A site that joins a greasy helix to a charged sheet edge poses a mixed chemical problem: a binder must cover nonpolar side chains while offering partners to the polar groups nearby. The target here is a serine/threonine protein kinase from Actinoplanes, possibly a single domain of it, and the binder is a 63-residue, three-helix minibinder. All structures are predictions, and every effect on binding is judged from those models rather than measured.

Target sequence: MTTDRQRGVVLYSMAAVLLAGGAAWWLVTAPDDTKPTSQAQQWRQAAERLLPDVGTQEDGATLTLNPGAEQAISTEVSFGQYSVAMVCVGGAGSTVRVSLDNPETPDFSGIGGDSGLGMSCEQERSPETFPVQLSDALRMTVSAGQDSEVVFRYSLVRIG

Starting binder: DEYYRILYLYFKSIEEMAANNGELSSKTLKELERMAKETDDPAVLLIIAEFIFFHYLFKARNN

Co-folded model of the target and the binder:
Amino acid sequence: MTTDRQRGVVLYSMAAVLLAGGAAWWLVTAPDDTKPTSQAQQWRQAAERLLPDVGTQEDGATLTLNPGAEQAISTEVSFGQYSVAMVCVGGAGSTVRVSLDNPETPDFSGIGGDSGLGMSCEQERSPETFPVQLSDALRMTVSAGQDSEVVFRYSLVRIG
Amino acid sequence: DEYYRILYLYFKSIEEMAANNGELSSKTLKELERMAKETDDPAVLLIIAEFIFFHYLFKARNN
Repeated sequence: MTTDRQRGVVLYSMAAVLLAGGAAWWLVTAPDDTKPTSQAQQWRQAAERLLPDVGTQEDGATLTLNPGAEQAISTEVSFGQYSVAMVCVGGAGSTVRVSLDNPETPDFSGIGGDSGLGMSCEQERSPETFPVQLSDALRMTVSAGQDSEVVFRYSLVRIG
Repeated sequence: DEYYRILYLYFKSIEEMAANNGELSSKTLKELERMAKETDDPAVLLIIAEFIFFHYLFKARNN
């Protein structure tokens, strides 16, 4: 059983660990200040320009994926119909493949199943948008192609 | 109830930042901001402020 004093001690200790750990992480991973802005930074800026945050979105994030990397996205939502907008930006020949894990919409033509949706990231293209029916979460897997680093960004908005 | 909610958000936020180069999703930021408006506990406010601070710190570096 945790008393009010013990809870305060735990919380302040967690704050201290977060501050020290975050500062250490930031310092250890700091880039060389003399280097020019990386292509990944330019691609992130482009992705956020192409698909800006909106106040009504349920969720959104910008991810940087190494060549061949795979990253799972899981975000809890209430039952309803949603619009998923996605964009990717990267170098020559760069691609991503996006699949919905256990899709619940009757229309699987755009995204879903093992094949998923392939996107070319080579140029700054308009975001891909598709409707989806979700029961408790959006679950997606984003797989980067082998050719180059790529930036992937998504936005989830409730439409019904 | 508040105590367990901040514990949950703390570890969820750490996990997200680890996977996402220090950045949090917009949903997680909204949850942290909402909790900051609802709480009077200075320790909870401090934790939330630190997460938001690091999110924007890393976002600025990443962009």

Binder helices 1 and 3 lie along the target helix running from R7 to T29. The start of binder helix 2 meets the target around D59, and the binder's C-terminus sits near target R44 and E48. Each design edits the parent sequence, meaning the best binder so far, and is compared with it.

## Design 1: E23G/P42I/F54Y

Binder loop residue E23 forms a salt bridge with target R44. In helix 3, P42 grazes target Y12 and F54 rests on target L19, G22 and A23. The design ranks far lower. No reliable placement emerges, so its contacts are unknown; the missing carboxylate or a hydroxyl on a nonpolar patch could be responsible.

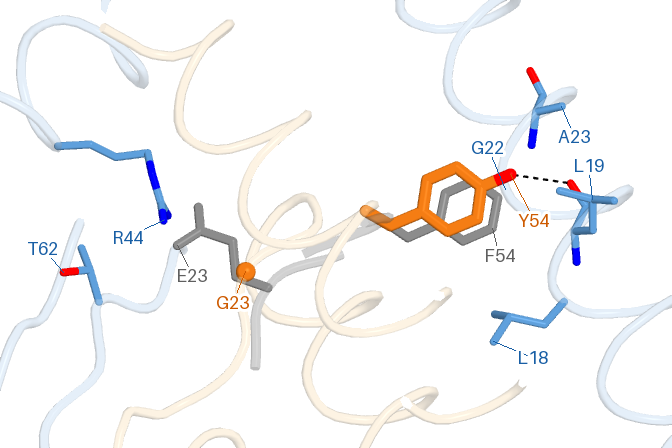
F54Y and E23G near target L19, G22, A23 and R44, with old side chains gray, new ones orange and target residues blue. Dashes in these pictures mark polar contacts in a single prediction; the text follows the consensus of the predictions, so the two can differ.

## Design 2: S25V/K30D

Binder S25, just before helix 2, hydrogen-bonds to target D59, and K30 to the backbone of target Q57. The modelled interaction gets much weaker, and the binding position becomes uncertain. Neither new side chain can donate a hydrogen bond, and aspartate may be repelled by this acidic edge.

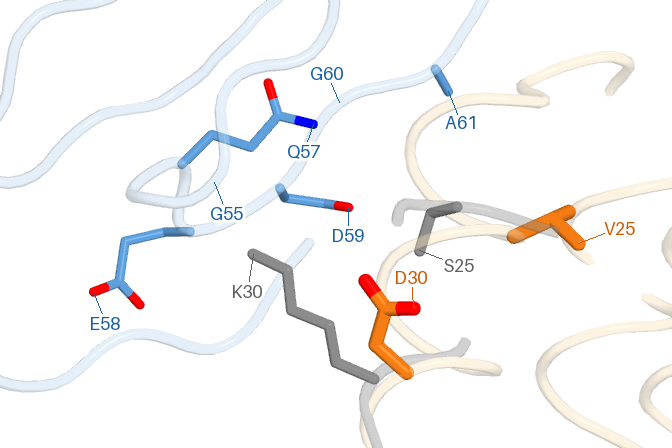
S25V and K30D, laid onto the earlier pose, near target Q57, E58 and D59.

## Design 3: M17L/K30H

M17 in helix 1 has no lasting target partner, while K30 reaches the backbone of target Q57. This pair ranks worse. L17 only brushes target W25, H30 finds no regular partner, and binder N20 leaves target L63. Histidine may lack the reach of lysine.

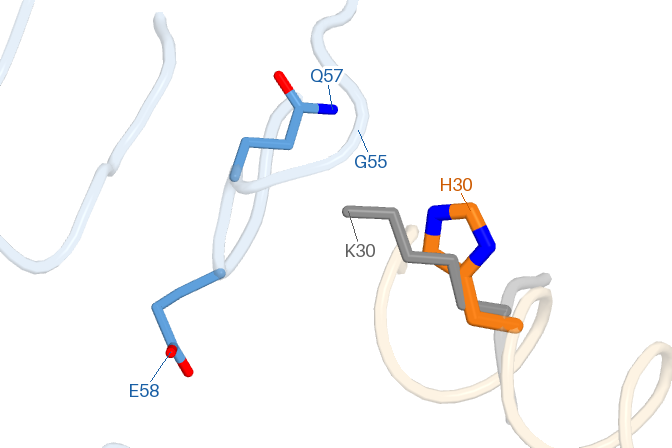
K30H near target G55, Q57 and E58.

## Design 4: A19S/E23Y/F54L

The backbone of binder A19 hydrogen-bonds to target Q71, E23 pairs with target R44, and F54 covers target L19, G22 and A23. The result ranks far lower. S19 loses its contact, Y23 leans on R44 without a charge to offer, and L54 shifts to target L18 and G22. The lost salt bridge is one plausible cost among several.

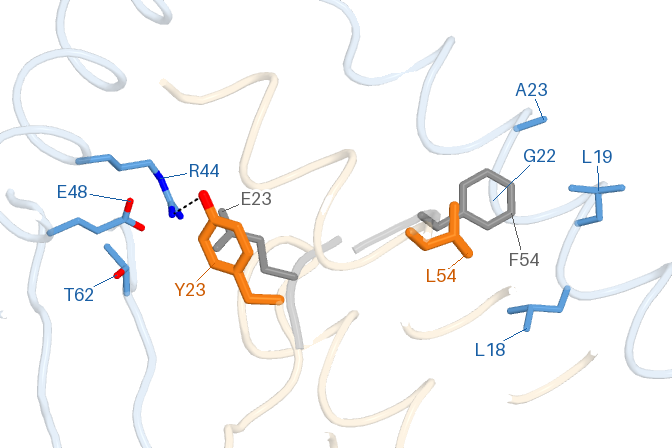
F54L and E23Y near target L18, L19, G22, A23 and R44.

## Design 5: M17Y/P42W

These edits place aromatic rings at binder M17, which lacks a regular contact, and P42, which skims target Y12. The design ranks much worse and cannot be positioned with confidence. The old contacts do not explain this, although crowding is possible.

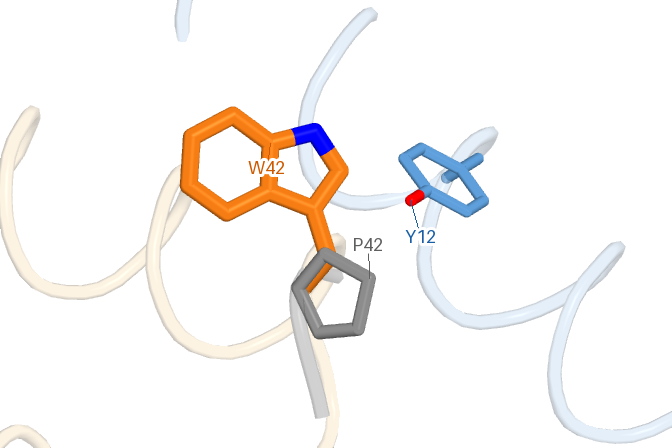
P42W, laid onto the earlier pose, beside target Y12.

## Design 6: I14F/K27A/F54N

I14 in helix 1 just reaches target L18. K27 in helix 2 lies against target D59 and E76 and bonds to D59 through its backbone, while F54 covers target L19, G22 and A23. The modelled interaction gets stronger, and this becomes the parent sequence.

F14 now rests on target L18, A27 keeps the D59 contacts, and N54 merely grazes L18. Binder D1 also gains a salt bridge with target R7. Better coverage of L18 may outweigh the ring lost at 54, but no edit is isolated.

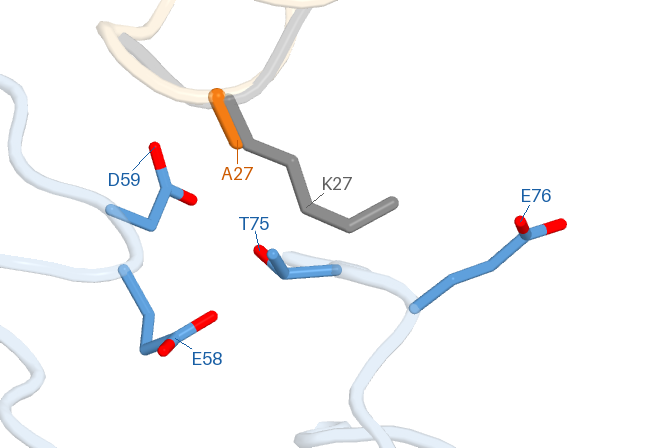
K27A near target E58, D59, T75 and E76.

## Design 7: A27S/N54F

Binder A27 sits against target D59, and N54 is in marginal contact with target L18. The pair ranks lower. S27 adds a hydrogen bond to D59 and F54 regains its old patch, but binder S26 loses its bond to target Q57, and N20 its bond to the backbone of target T62. The local gains may disturb this polar network.

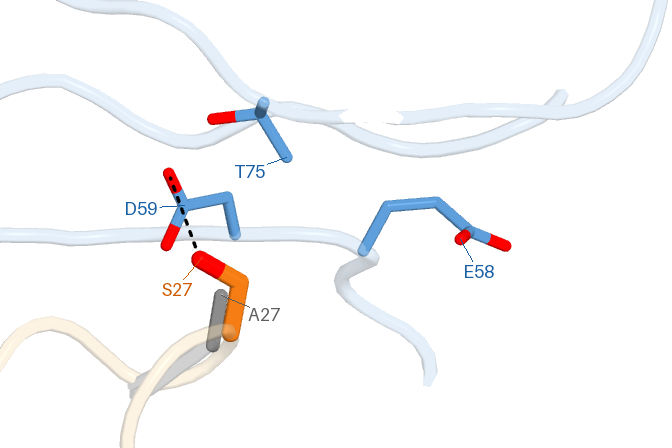
A27S near target E58, D59 and T75.

## Design 8: Y3F/E15K/A27S

In helix 1, Y3 lies on target R7 and L11 and E15 has no consistent partner; A27 adjoins target D59. The modelled interaction gets weaker. F3 also reaches target V10, K15 stays unpaired, and S27 again bonds to D59. Serine 27 is common to this decline and the previous one, which casts suspicion on it without proving it harmful.

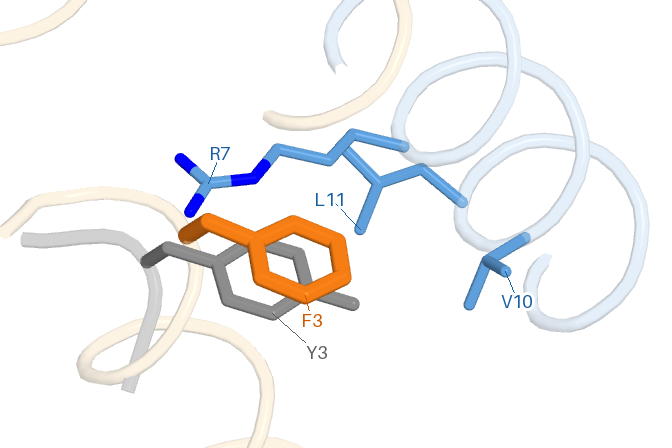
Y3F near target R7, V10 and L11.

## Design 9: A18I/P42E

Binder A18, in helix 1, grazes target W25, as P42 does target Y12. This design ranks higher, and both edits enter the parent sequence. The new side chains touch the same residues just as lightly, so the contacts do not explain the gain.

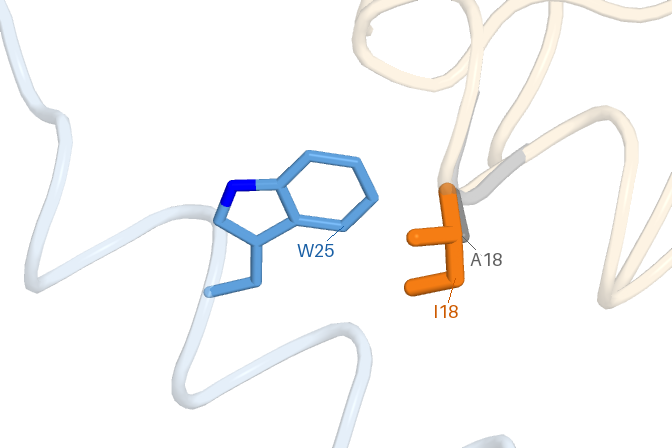
A18I beside target W25.

## Design 10: E31K/N54F

E31 in helix 2 has no stable partner, and N54 now skims target G22. The modelled interaction gets stronger, and both edits are carried forward. K31 forms a salt bridge with target E76, while F54 again covers target L19, G22 and A23.

Lysine suits an acidic surface, and the small side chains at G22 and A23 leave room for a ring. Since N54F also appears in design 7, its effect may depend on the accompanying edits.

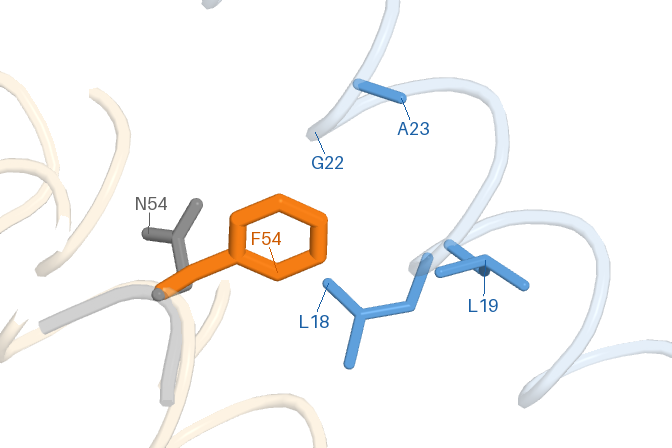
N54F near target L18, L19, G22 and A23.

## Design 11: A27I/F51Q/N62S

Binder A27 adjoins target D59; in helix 3, F51 rests on target L18 and N62 on target R44. The design ranks far worse, with no dependable binding arrangement. A branched side chain may crowd D59, and glutamine is probably a poor cover for leucine.

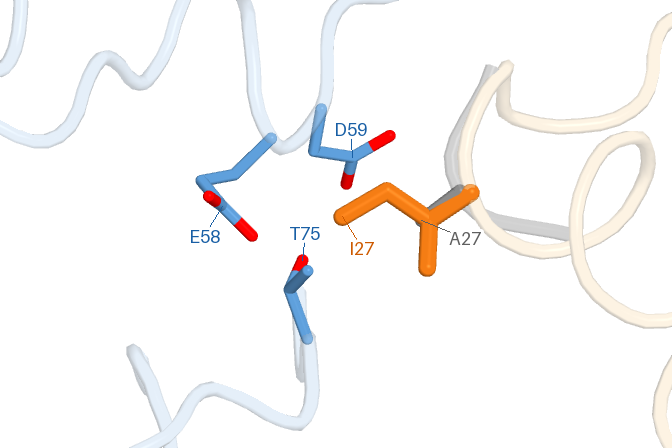
A27I, laid onto the earlier pose, near target E58, D59 and T75.

## Design 12: Y3N/N62R

At opposite ends of the binder, Y3 lies across target R7 and L11, and N62 against target R44. The modelled interaction gets much weaker. N3 hydrogen-bonds to R7 but abandons L11. R62 forms a salt bridge with target E48, yet brings positive charge close to R44. Lost nonpolar contact and repulsion may outweigh the new bonds.

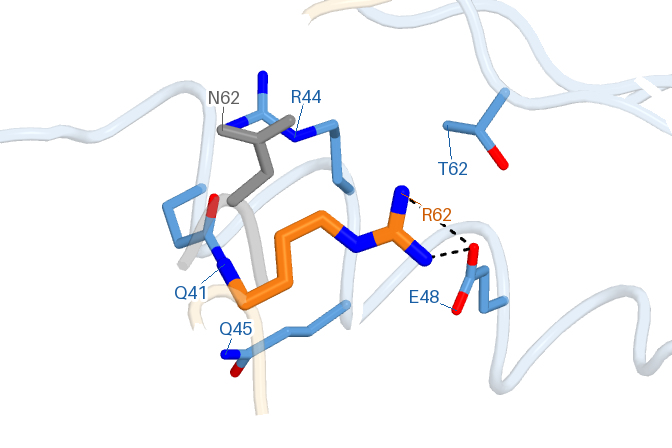
N62R near target Q41, R44, Q45 and E48.

## Design 13: Y10M/K30Y

Y10 in helix 1 covers target M14 and L18 and hydrogen-bonds to the M14 backbone; K30 bonds to the backbone of target Q57. This variant ranks far lower. M10 keeps only the packing against M14, Y30 finds no regular partner, and binder F14 loses L18. Tyrosine 10 plausibly suits this helix by supplying both a ring and a donor.

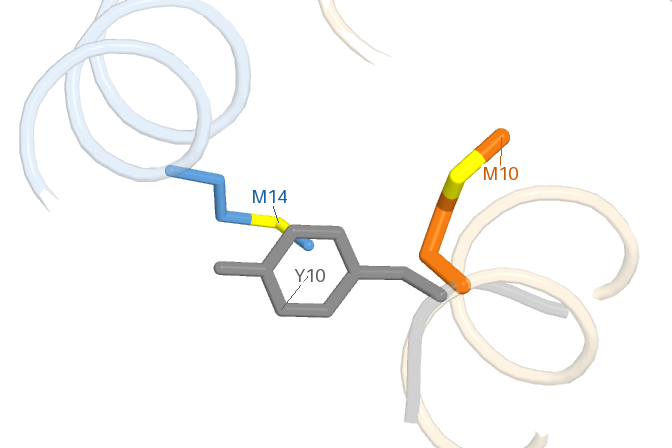
Y10M beside target M14, with the old binder laid onto the new pose.

## Design 14: S26N/N62D

Binder S26 starts helix 2, hydrogen-bonding to target Q57, D59 and G60, while N62 leans on target R44. The ranking is much worse. N26 only brushes D59 and G60, and D62 only grazes target Q41 and Q45, forming no salt bridge with R44. Binder S25 also loses D59, suggesting that the close approach here needs a small residue at 26.

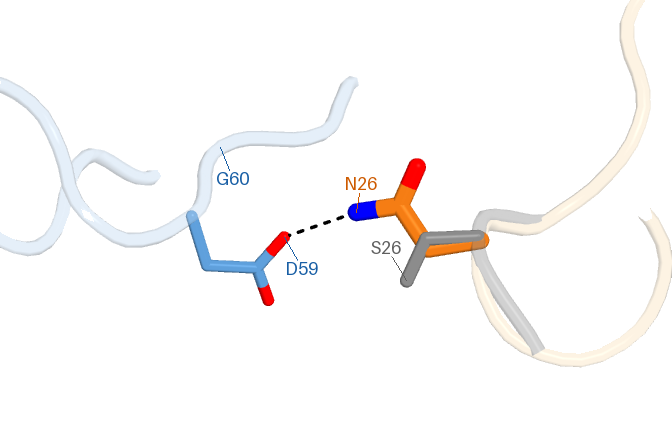
S26N near target D59 and G60, with the old binder laid onto the new pose.

## Design 15: F51S/L57I/R61E

Along helix 3, F51 touches target L18 and L57 touches target W26. R61 lies on target W26, A30 and P31 and hydrogen-bonds to the W26 and T29 backbones. The modelled interaction gets far weaker. S51 and I57 lose their partners, and E61 retains only a backbone bond to target Q41. Glutamate cannot donate to the carbonyls at a helix end, a likely cost alongside the lost packing.

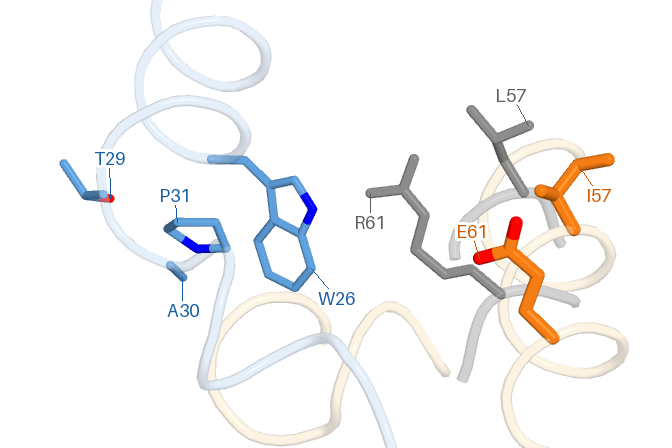
R61E and L57I near target W26, T29, A30 and P31.

## Design 16: E50L/N62T

E50 in helix 3 lies over target A15, L18 and L19 and hydrogen-bonds to the L19 backbone; N62 contacts target R44. The design ranks far lower. L50 preserves the packing but not the bond, T62 makes only glancing contacts, and binder N63 loses its bonds to target R44 and E48. The cost may lie in these polar losses.

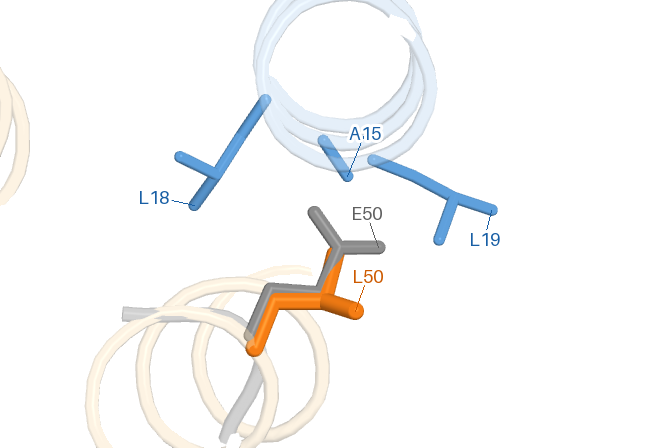
E50L near target A15, L18 and L19.

## Design 17: E23W/K30H/N63Y

Binder E23 pairs with target R44, K30 bonds to the backbone of target Q57, and terminal N63 hydrogen-bonds to target R44, Q45 and E48. Together the edits rank much worse. W23 and Y63 settle on target L63, H30 just brushes target E58, and binder S25 and S26 lose bonds to target D59. Aromatic packing apparently fails to replace the polar contacts.

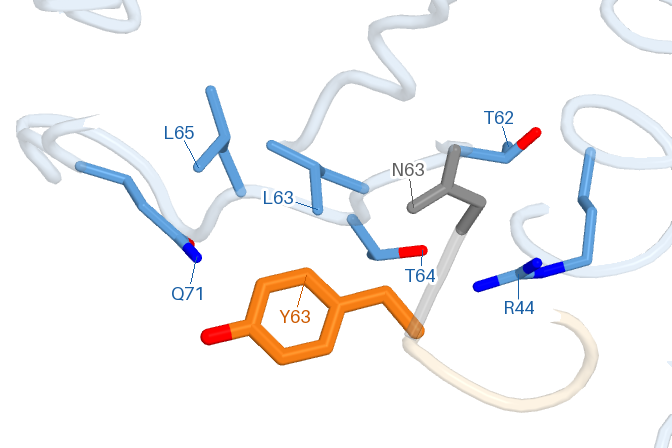
N63Y near target R44, T62 and L63, with the old binder laid onto the new pose.

## What the target asks of a binder

The best sequence is design 10, which carries I14F/A18I/K27A/E31K/P42E and ranks far higher than the start. In its confidently predicted interface, binder I18 rests on target W25 and E42 hydrogen-bonds to target Y12.

Final binder: DEYYRILYLYFKSFEEMIANNGELSSATLKKLERMAKETDDEAVLLIIAEFIFFHYLFKARNN

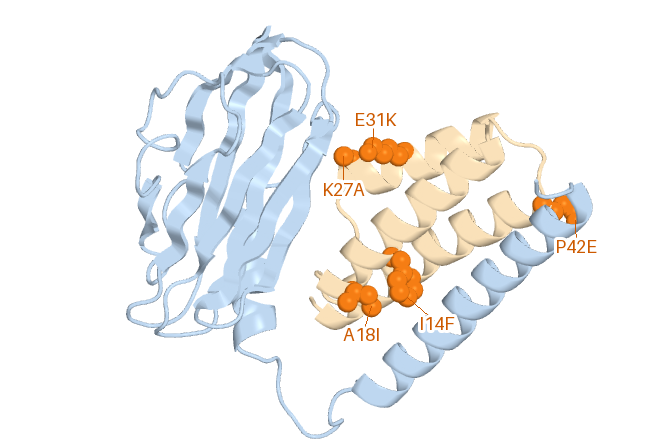
The final complex, with the target pale blue, the binder pale orange and side chains that differ from the start as orange spheres.

Edits were always combined, so individual preferences remain inferences. Along the target helix, the predictions favor aromatic or nonpolar side chains at binder positions 3, 10, 14, 51, 54 and 57, although 54 can tolerate asparagine. They also favor keeping the hydrogen bonds of binder Y10, E50 and R61 to that helix's backbone.

At the target's acidic edge, the models prefer small residues at binder positions 25 to 27 (serine, serine and alanine) and lysines at 30 and 31. Near target R44, they favor binder E23, N62 and N63. Designs rank lower when they put bulk near target D59, replace binder N62, or trade established polar contacts for aromatic rings, and an added hydrogen bond or salt bridge does not by itself ensure a stronger predicted interaction.